Biochemist: The target is a thioesterase superfamily protein from Pseudomonadota, with this sequence: MFQNQRQIQIEWGDCDPADIVFYPRYFAFFDASTGALFEAMGYSLRDIRGQANQVGFPMIDTRSQFYKPSKYGDIVLIESQITEVGDASFDIKHRLFNDEQLAVVCSEKRVWAGLNEQGELKAQVIPDDIRQRMLA

The starting design is an 83-residue minibinder: QIPKKYLEISIKIEIIGSDKDVDDVDGRLFLLRVRIIISRFDGDDVTSGTKDFYIDVPPALLNNSPLPILDKVPPFYISFQNQ

Predicted starting complex, target first:
């Protein structure tokens, strides 16, 4: 299934006073990596979210395991891969490596979603072209 | 290569309602239950805690990472960051 990677450098604003990444920042890193995964598949997040009554793909479940801290100035590699594709939902796994060692593992579930005419939030079937790119 | 000691944080988000009295869907708020589960692993020993938070969000925040949702949860009540 489709995969992507990117590097980030840990900045002071990512860290607590001990220069170790403050844990909520990892979830922001992974969300940005999911965005980068879609851009690498050839889809503009702005265009997906700009369609009428489209919410995008909200995250409903995320789980991260923290093995090793990262600190200010570290350069980390985040590998992201689609791991499962349902009718409206899909799963992504993120692996964060620091100094070639696995430091954090994350699994998240997202749902393709929009608002109906009554303003109710509804899961939507993943568009077939996007589904085929996820499965590649 | 999983170490003996590590922390796991799980965040589960469920939409449990919406403001039905608002005619403009862009102004409508959705009630979320944000469930945070923190588990500390020490070999075979696991200590876990669960805390639920209830927040109202506009539709624009439904598409965000968990970080903006975490900002709505009081950070002092997530004490594991200093342990």
């Amino acid at each position: 299934m489709f995969q992507n990677q990117r590097q980030i450098q840990i900045e002071w604003g990512d860290c607590d006073p001990a220069d170790i990444v403050f844990y909520p920042r990892y979830f922001a890193f992974f969300d940005a990596s999911t965005g980068a995964l879609f851009e690498a598949m050839g889809y503009s997040l702005r265009d997906i979210r700009g369609q009428a009554n489209q919410v995008g793909f909200p995250m409903i479940d995320t789980r991260s395991q923290f093995y090793k801290p990262s600190k200010y100035g570290d350069i980390v590699l985040i590998e992201s891969q689609i791991t499962e594709v349902g009718d409206a939902s899909f799963d992504i796994k993120h692996r964060l490596f620091n100094d070639e060692q696995l430091a954090v593992v994350c699994s998240e579930k997202r749902v393709w979603a929009g608002l109906n005419e009554q303003g109710e939030l509804k899961a939507q079937v993943i568009p077939d072209d996007i589904r085929q790119r996820m499965l590649a | 290569q999983i170490p003996k000691k590590y922390l796991e944080i799980s965040i589960k988000i469920e939409i449990i309602g919406s403001d039905k009295d608002v005619d403009d869907v862009d102004g409508r708020l959705f009630l979320l239950r944000v469930r945070i589960i923190i588990s500390r692993f020490d070999g075979d020993d696991v200590t876990s805690g669960t805390k639920d938070f209830y927040i109202d969000v506009p539709p624009a925040l439904l598409n965000n990472s968990p970080l903006p949702i975490l900002d709505k949860v009081p950070p002092f009540y997530i004490s594991f960051q200093n342990q």

Where do they meet?

Structural biologist: All the structures and outcomes here are computed predictions rather than measurements. The binder's first strand pairs with a target strand through backbone hydrogen bonds to I60, T62, S64 and F66. A binder helix lies against target P24, F27, A28 and D31, and the loop before it reaches target R49 and V55.

Biochemist: Call the best design so far the parent. What does the first trial, N64H/P66I, do to the binder?

Structural biologist: Binder N64 only grazes target D31, while P66 rests on target F27 and M59. The pair outperforms the start in silico and becomes the parent. H64 hydrogen-bonds to D31, and I66 touches F27, M59 and D31. The new bond may help, as may removing a helix proline, but neither mutation is tested alone.

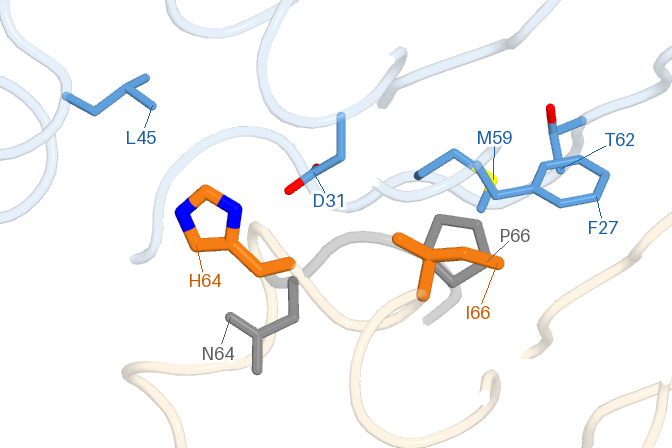
N64H/P66I with target F27, D31 and M59, showing old side chains in gray, new ones in orange and target residues in blue. In every panel, a dashed line is a polar contact in that particular model; the text goes by what most predictions agree on, which may be fewer bonds.

Biochemist: What about F30I/H64R?

Structural biologist: Binder F30, on the second strand, touches target L121, and H64 has its bond to target D31. This variant underperforms in silico and is dropped. I30 still reaches L121, but R64 scarcely meets D31 despite their opposite charges. The lost hydrogen bond is a plausible cause, though F30I could contribute.

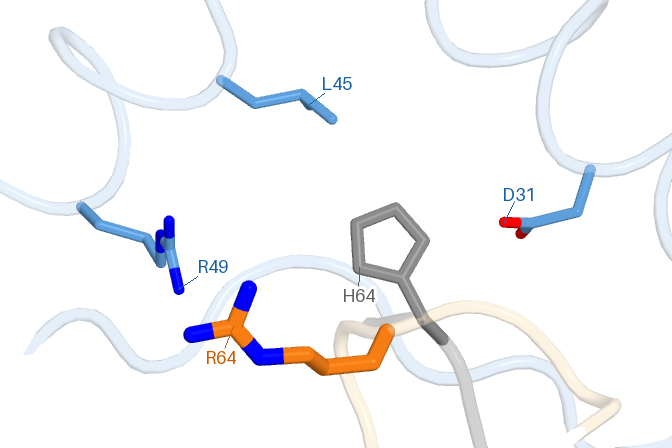
H64R with target D31, L45 and R49.

Biochemist: And L70P, in the helix?

Structural biologist: Binder L70 lies against target P24 and F27. The mutation underperforms in silico, so leucine stays. P70 makes no lasting target contact, and binder I66 loses target M59. Lost hydrophobic packing probably matters, and proline may also disturb the helix.

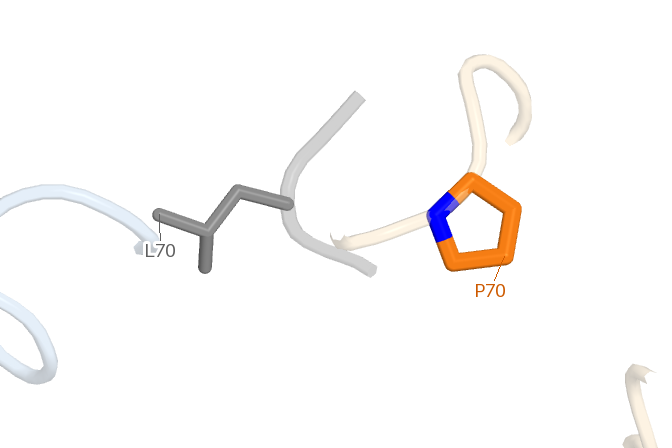
L70P, with the old binder laid onto the new pose and no target residue near enough to draw.

Biochemist: How does I78Y fare?

Structural biologist: Binder I78, further along the helix, contacts target Y23. Tyrosine outperforms it in silico and is carried forward. Y78 sits against target F22 instead, suggesting that this aromatic loop residue suits a ring as its partner. Binder H64 also gains target L45.

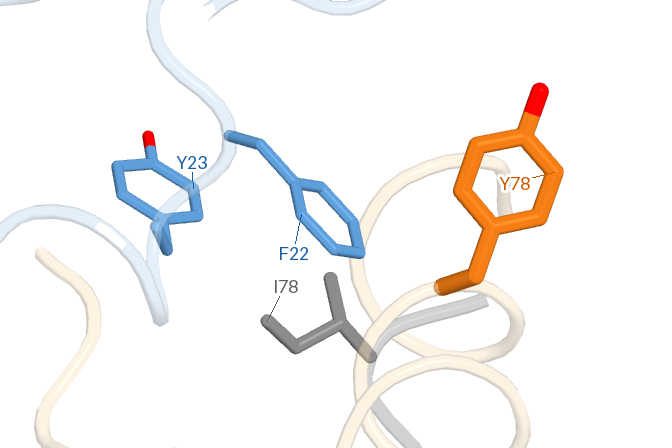
I78Y with target F22 and Y23.

Biochemist: What happens with Y6L?

Structural biologist: Binder Y6, on the first strand, lies across target Q65 and Y67. In silico, leucine underperforms, and the parent keeps tyrosine. L6 touches target Y67 and P69 and forms a backbone hydrogen bond with F66, but gives up Q65. The salt bridge from binder K12 to target D61 also goes. Those losses may outweigh the gains.

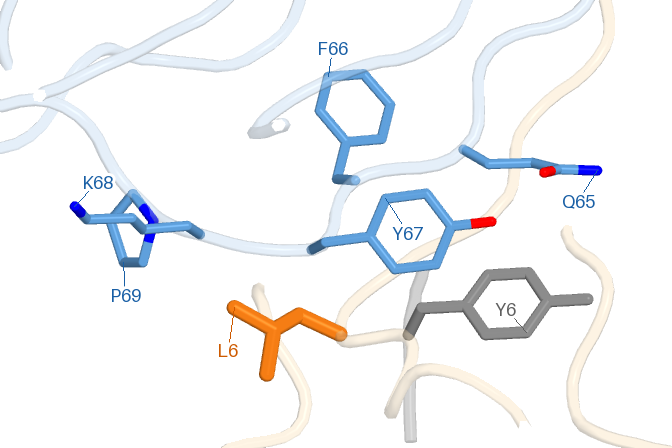
Y6L with target Q65, F66, Y67 and P69.

Biochemist: What about N63R, in the loop before the helix?

Structural biologist: In the parent, binder N63 nestles against target L45 and G56 and hydrogen-bonds to the backbone of target V55 and F57, while its own backbone bonds to target R110. Arginine underperforms in silico and is not kept. R63 loses those bonds and lies against target R49, and the binder shifts. Its length and the neighboring positive charge probably both count against it.

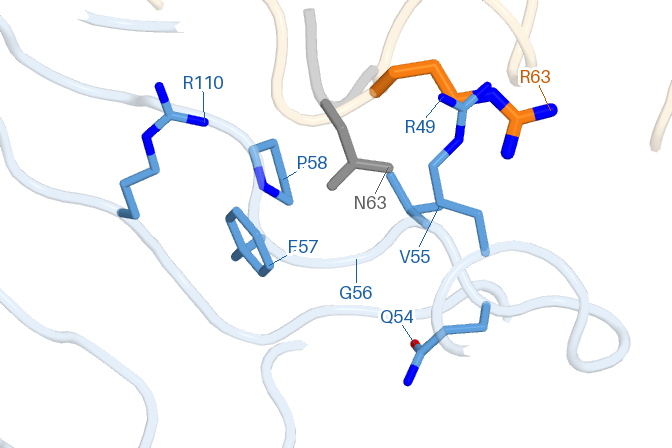
N63R with target R49, V55, F57 and R110.

Biochemist: And P74S?

Structural biologist: Binder P74 is in the helix, with no persistent target contact. The serine variant outperforms the parent in silico and replaces it. S74 touches target F22. That contact may help, and serine also restores the backbone NH that proline lacks, which could ease the helix geometry.

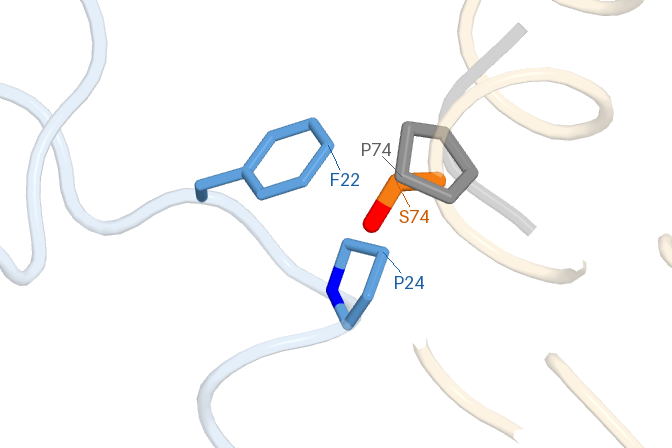
P74S with target F22 and P24.

Biochemist: Back in the loop, how does N63S compare?

Structural biologist: Binder N63 still bonds to target V55, F57 and R110. Serine comes out about level in silico, so the parent stands. S63 keeps the bonds to the F57 backbone and R110, along with contact to target L45, but loses the V55 bond. A compact polar residue seems sufficient here.

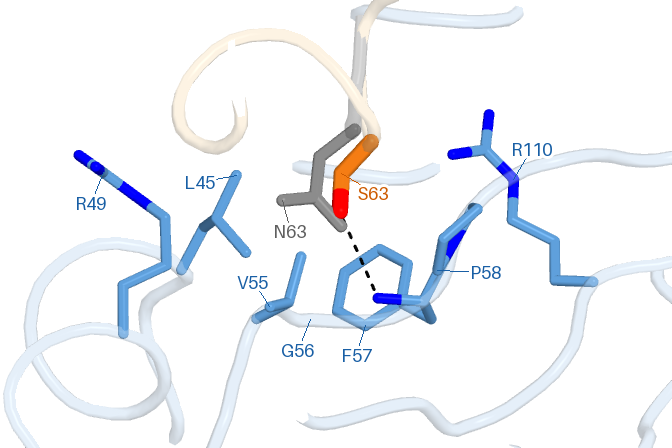
N63S with target L45, V55, F57 and R110.

Biochemist: What does I2L do?

Structural biologist: Binder I2, near the N terminus, leans on target Y67. The trial is roughly a tie in silico, and isoleucine stays. L2 touches the same ring, as one might expect from so similar a side chain.

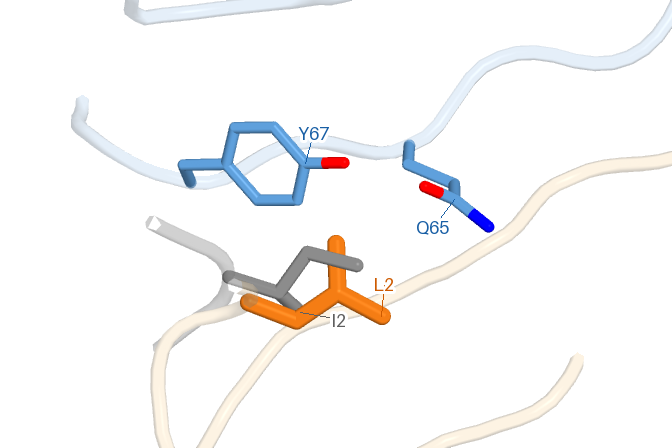
I2L with target Q65 and Y67.

Biochemist: And I2V/L62Y together?

Structural biologist: Binder I2 contacts target Y67, and binder loop residue L62 contacts target V55. The pair performs much like the parent in silico and is not adopted. Both new residues keep those partners, although binder N63 and H64 lose target L45. Both positions appear tolerant, unless opposing effects cancel.

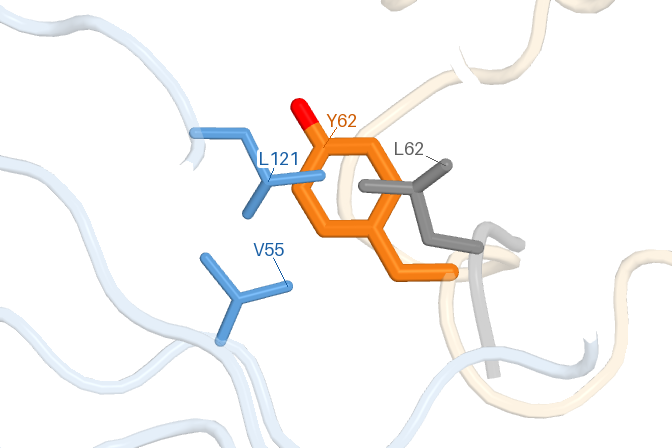
L62Y with target V55 and L121.

Biochemist: K20E reverses a charge. What follows?

Structural biologist: Binder K20, in a loop, forms a salt bridge with target E120. The ranking hardly moves in silico, and lysine remains. E20 puts a negative charge near E120, so the contacts alone would suggest a penalty. Perhaps this salt bridge contributes little.

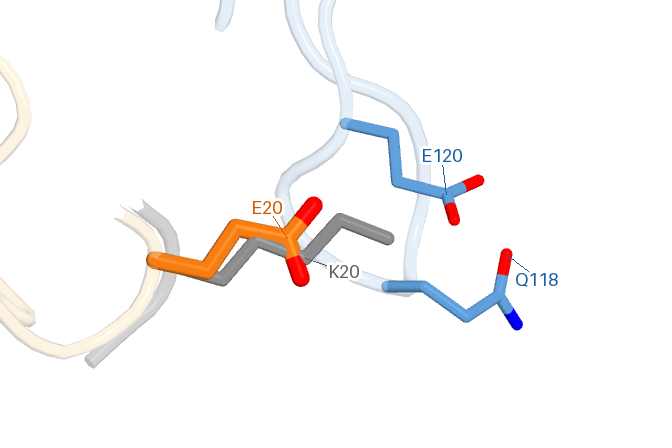
K20E with target Q118 and E120.

Biochemist: What about I66F/V73F, both in the helix?

Structural biologist: Binder I66 meets target F27, D31 and M59, and V73 meets target P24. The double mutation underperforms in silico and is set aside. Both phenylalanines contact P24 and F27, with F66 also reaching target A28 but leaving D31 and M59. Binder L67 loses A28, and L70 loses F27. The rings may crowd out their neighbors, though their separate effects are unknown.

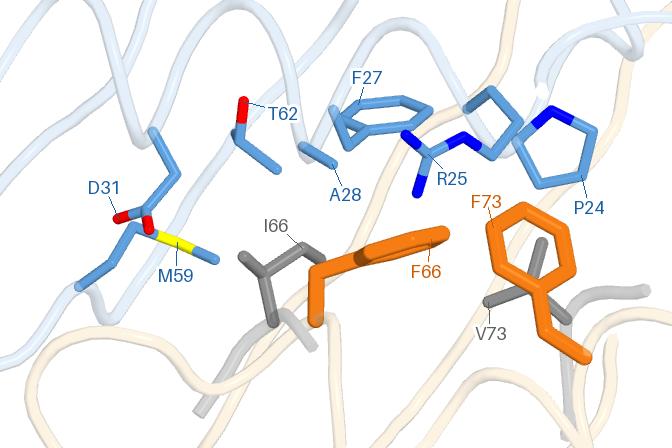
I66F/V73F with target P24, F27, A28, D31 and M59.

Biochemist: How does I2M/Y78H do?

Structural biologist: Binder I2 and Y78 rest on target Y67 and F22, respectively. In silico the variant about matches the parent, which is retained. M2 and H78 preserve those contacts, consistent with histidine's ring standing in for tyrosine's.

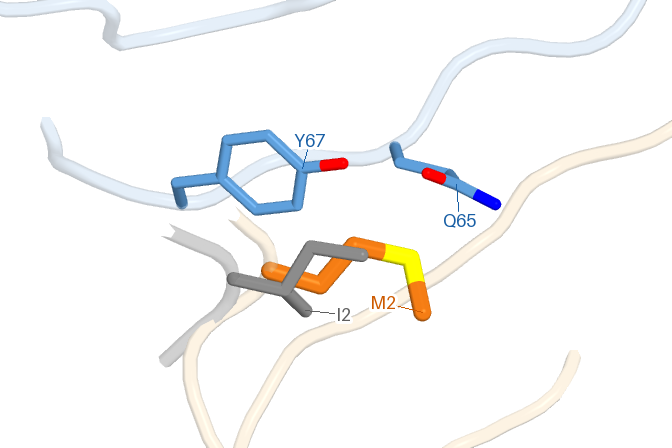
I2M with target Q65 and Y67.

Biochemist: And E8D/V73E?

Structural biologist: Binder E8, on the first strand, lies along target R63 and Q65, with a salt bridge to the former and a hydrogen bond to the latter. V73 touches target P24. This pair underperforms by a wide margin in silico and is discarded. D8 keeps only the salt bridge, E73 has no stable contact, and the binder moves on the target. Aspartate may be too short to reach Q65, and glutamate may suit the nonpolar patch poorly, but the trial cannot separate the two.

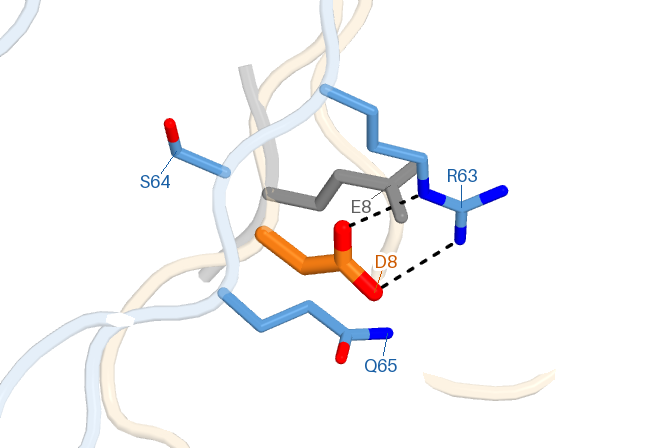
E8D with target R63, S64 and Q65.

Biochemist: What comes of K20E/S79E?

Structural biologist: Binder K20 pairs with target E120, while S79, in the helix, has no regular partner on the target. The result is about even in silico, leaving the parent in place. Neither glutamate holds a target contact, again suggesting that the salt bridge is dispensable.

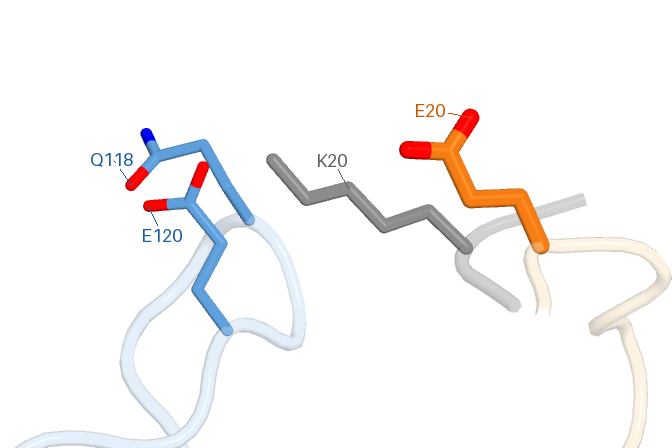
K20E, from K20E/S79E, with target Q118 and E120.

Biochemist: What does L70T do?

Structural biologist: Binder L70 covers target P24 and F27. Threonine underperforms heavily in silico, so leucine is kept. T70 merely brushes target Y23, and further away, binder I15 and L62 lose target P58 and V55. Like proline, threonine probably lacks the hydrophobic reach to span this patch.

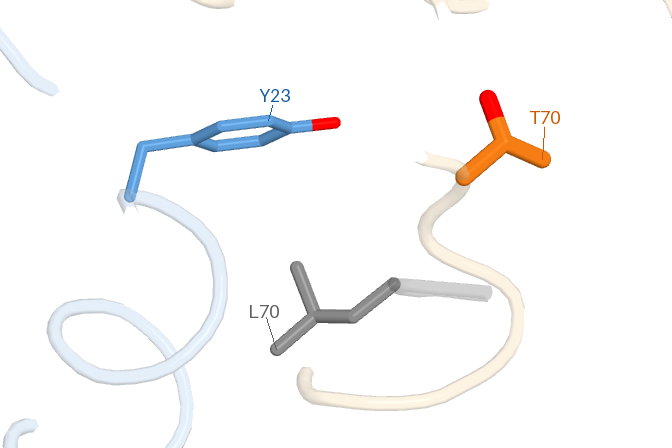
L70T with target Y23, the old binder laid onto the new pose.

Biochemist: Which design is best overall?

Structural biologist: The one carrying N64H/P66I/P74S/I78Y. It far outperforms the start in silico, and its interface is predicted with confidence. Its sequence is: QIPKKYLEISIKIEIIGSDKDVDDVDGRLFLLRVRIIISRFDGDDVTSGTKDFYIDVPPALLNHSILPILDKVSPFYYSFQNQ

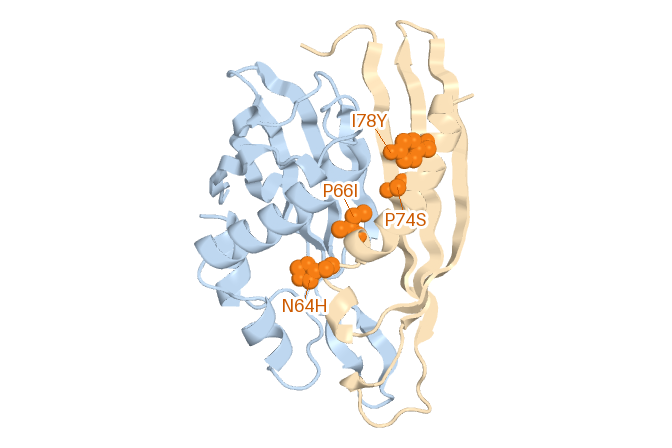
The final complex, with the target pale blue, the binder pale orange and the N64H/P66I/P74S/I78Y side chains as orange spheres.

Biochemist: So what does this target want from a binder?

Structural biologist: The predictions favor a strand paired along target I60 to F66, with binder Y6 over target Q65 and Y67, and E8 reaching target R63 and Q65. Binder L7, I9, I11 and I13 supply backbone bonds and nonpolar packing, though none is varied here.

In the binder's helix, they favor aliphatic I66, L70 and V73 against the target surface formed by P24, F27 and M59, with S74 and a ring at 78 beside target F22. In the preceding loop, they favor a small polar residue at 63 bonding to the target backbone, and H64, introduced together with I66, bonding to target D31.

Binder position 2 accepts several nonpolar side chains, and 20, 62 and 79 tolerate the changes tried. The predictions argue against leucine at 6, arginine at 63, and proline or especially threonine at 70. On the evidence of paired mutations only, they also disfavor F30I/H64R, I66F/V73F and, most strongly, E8D/V73E.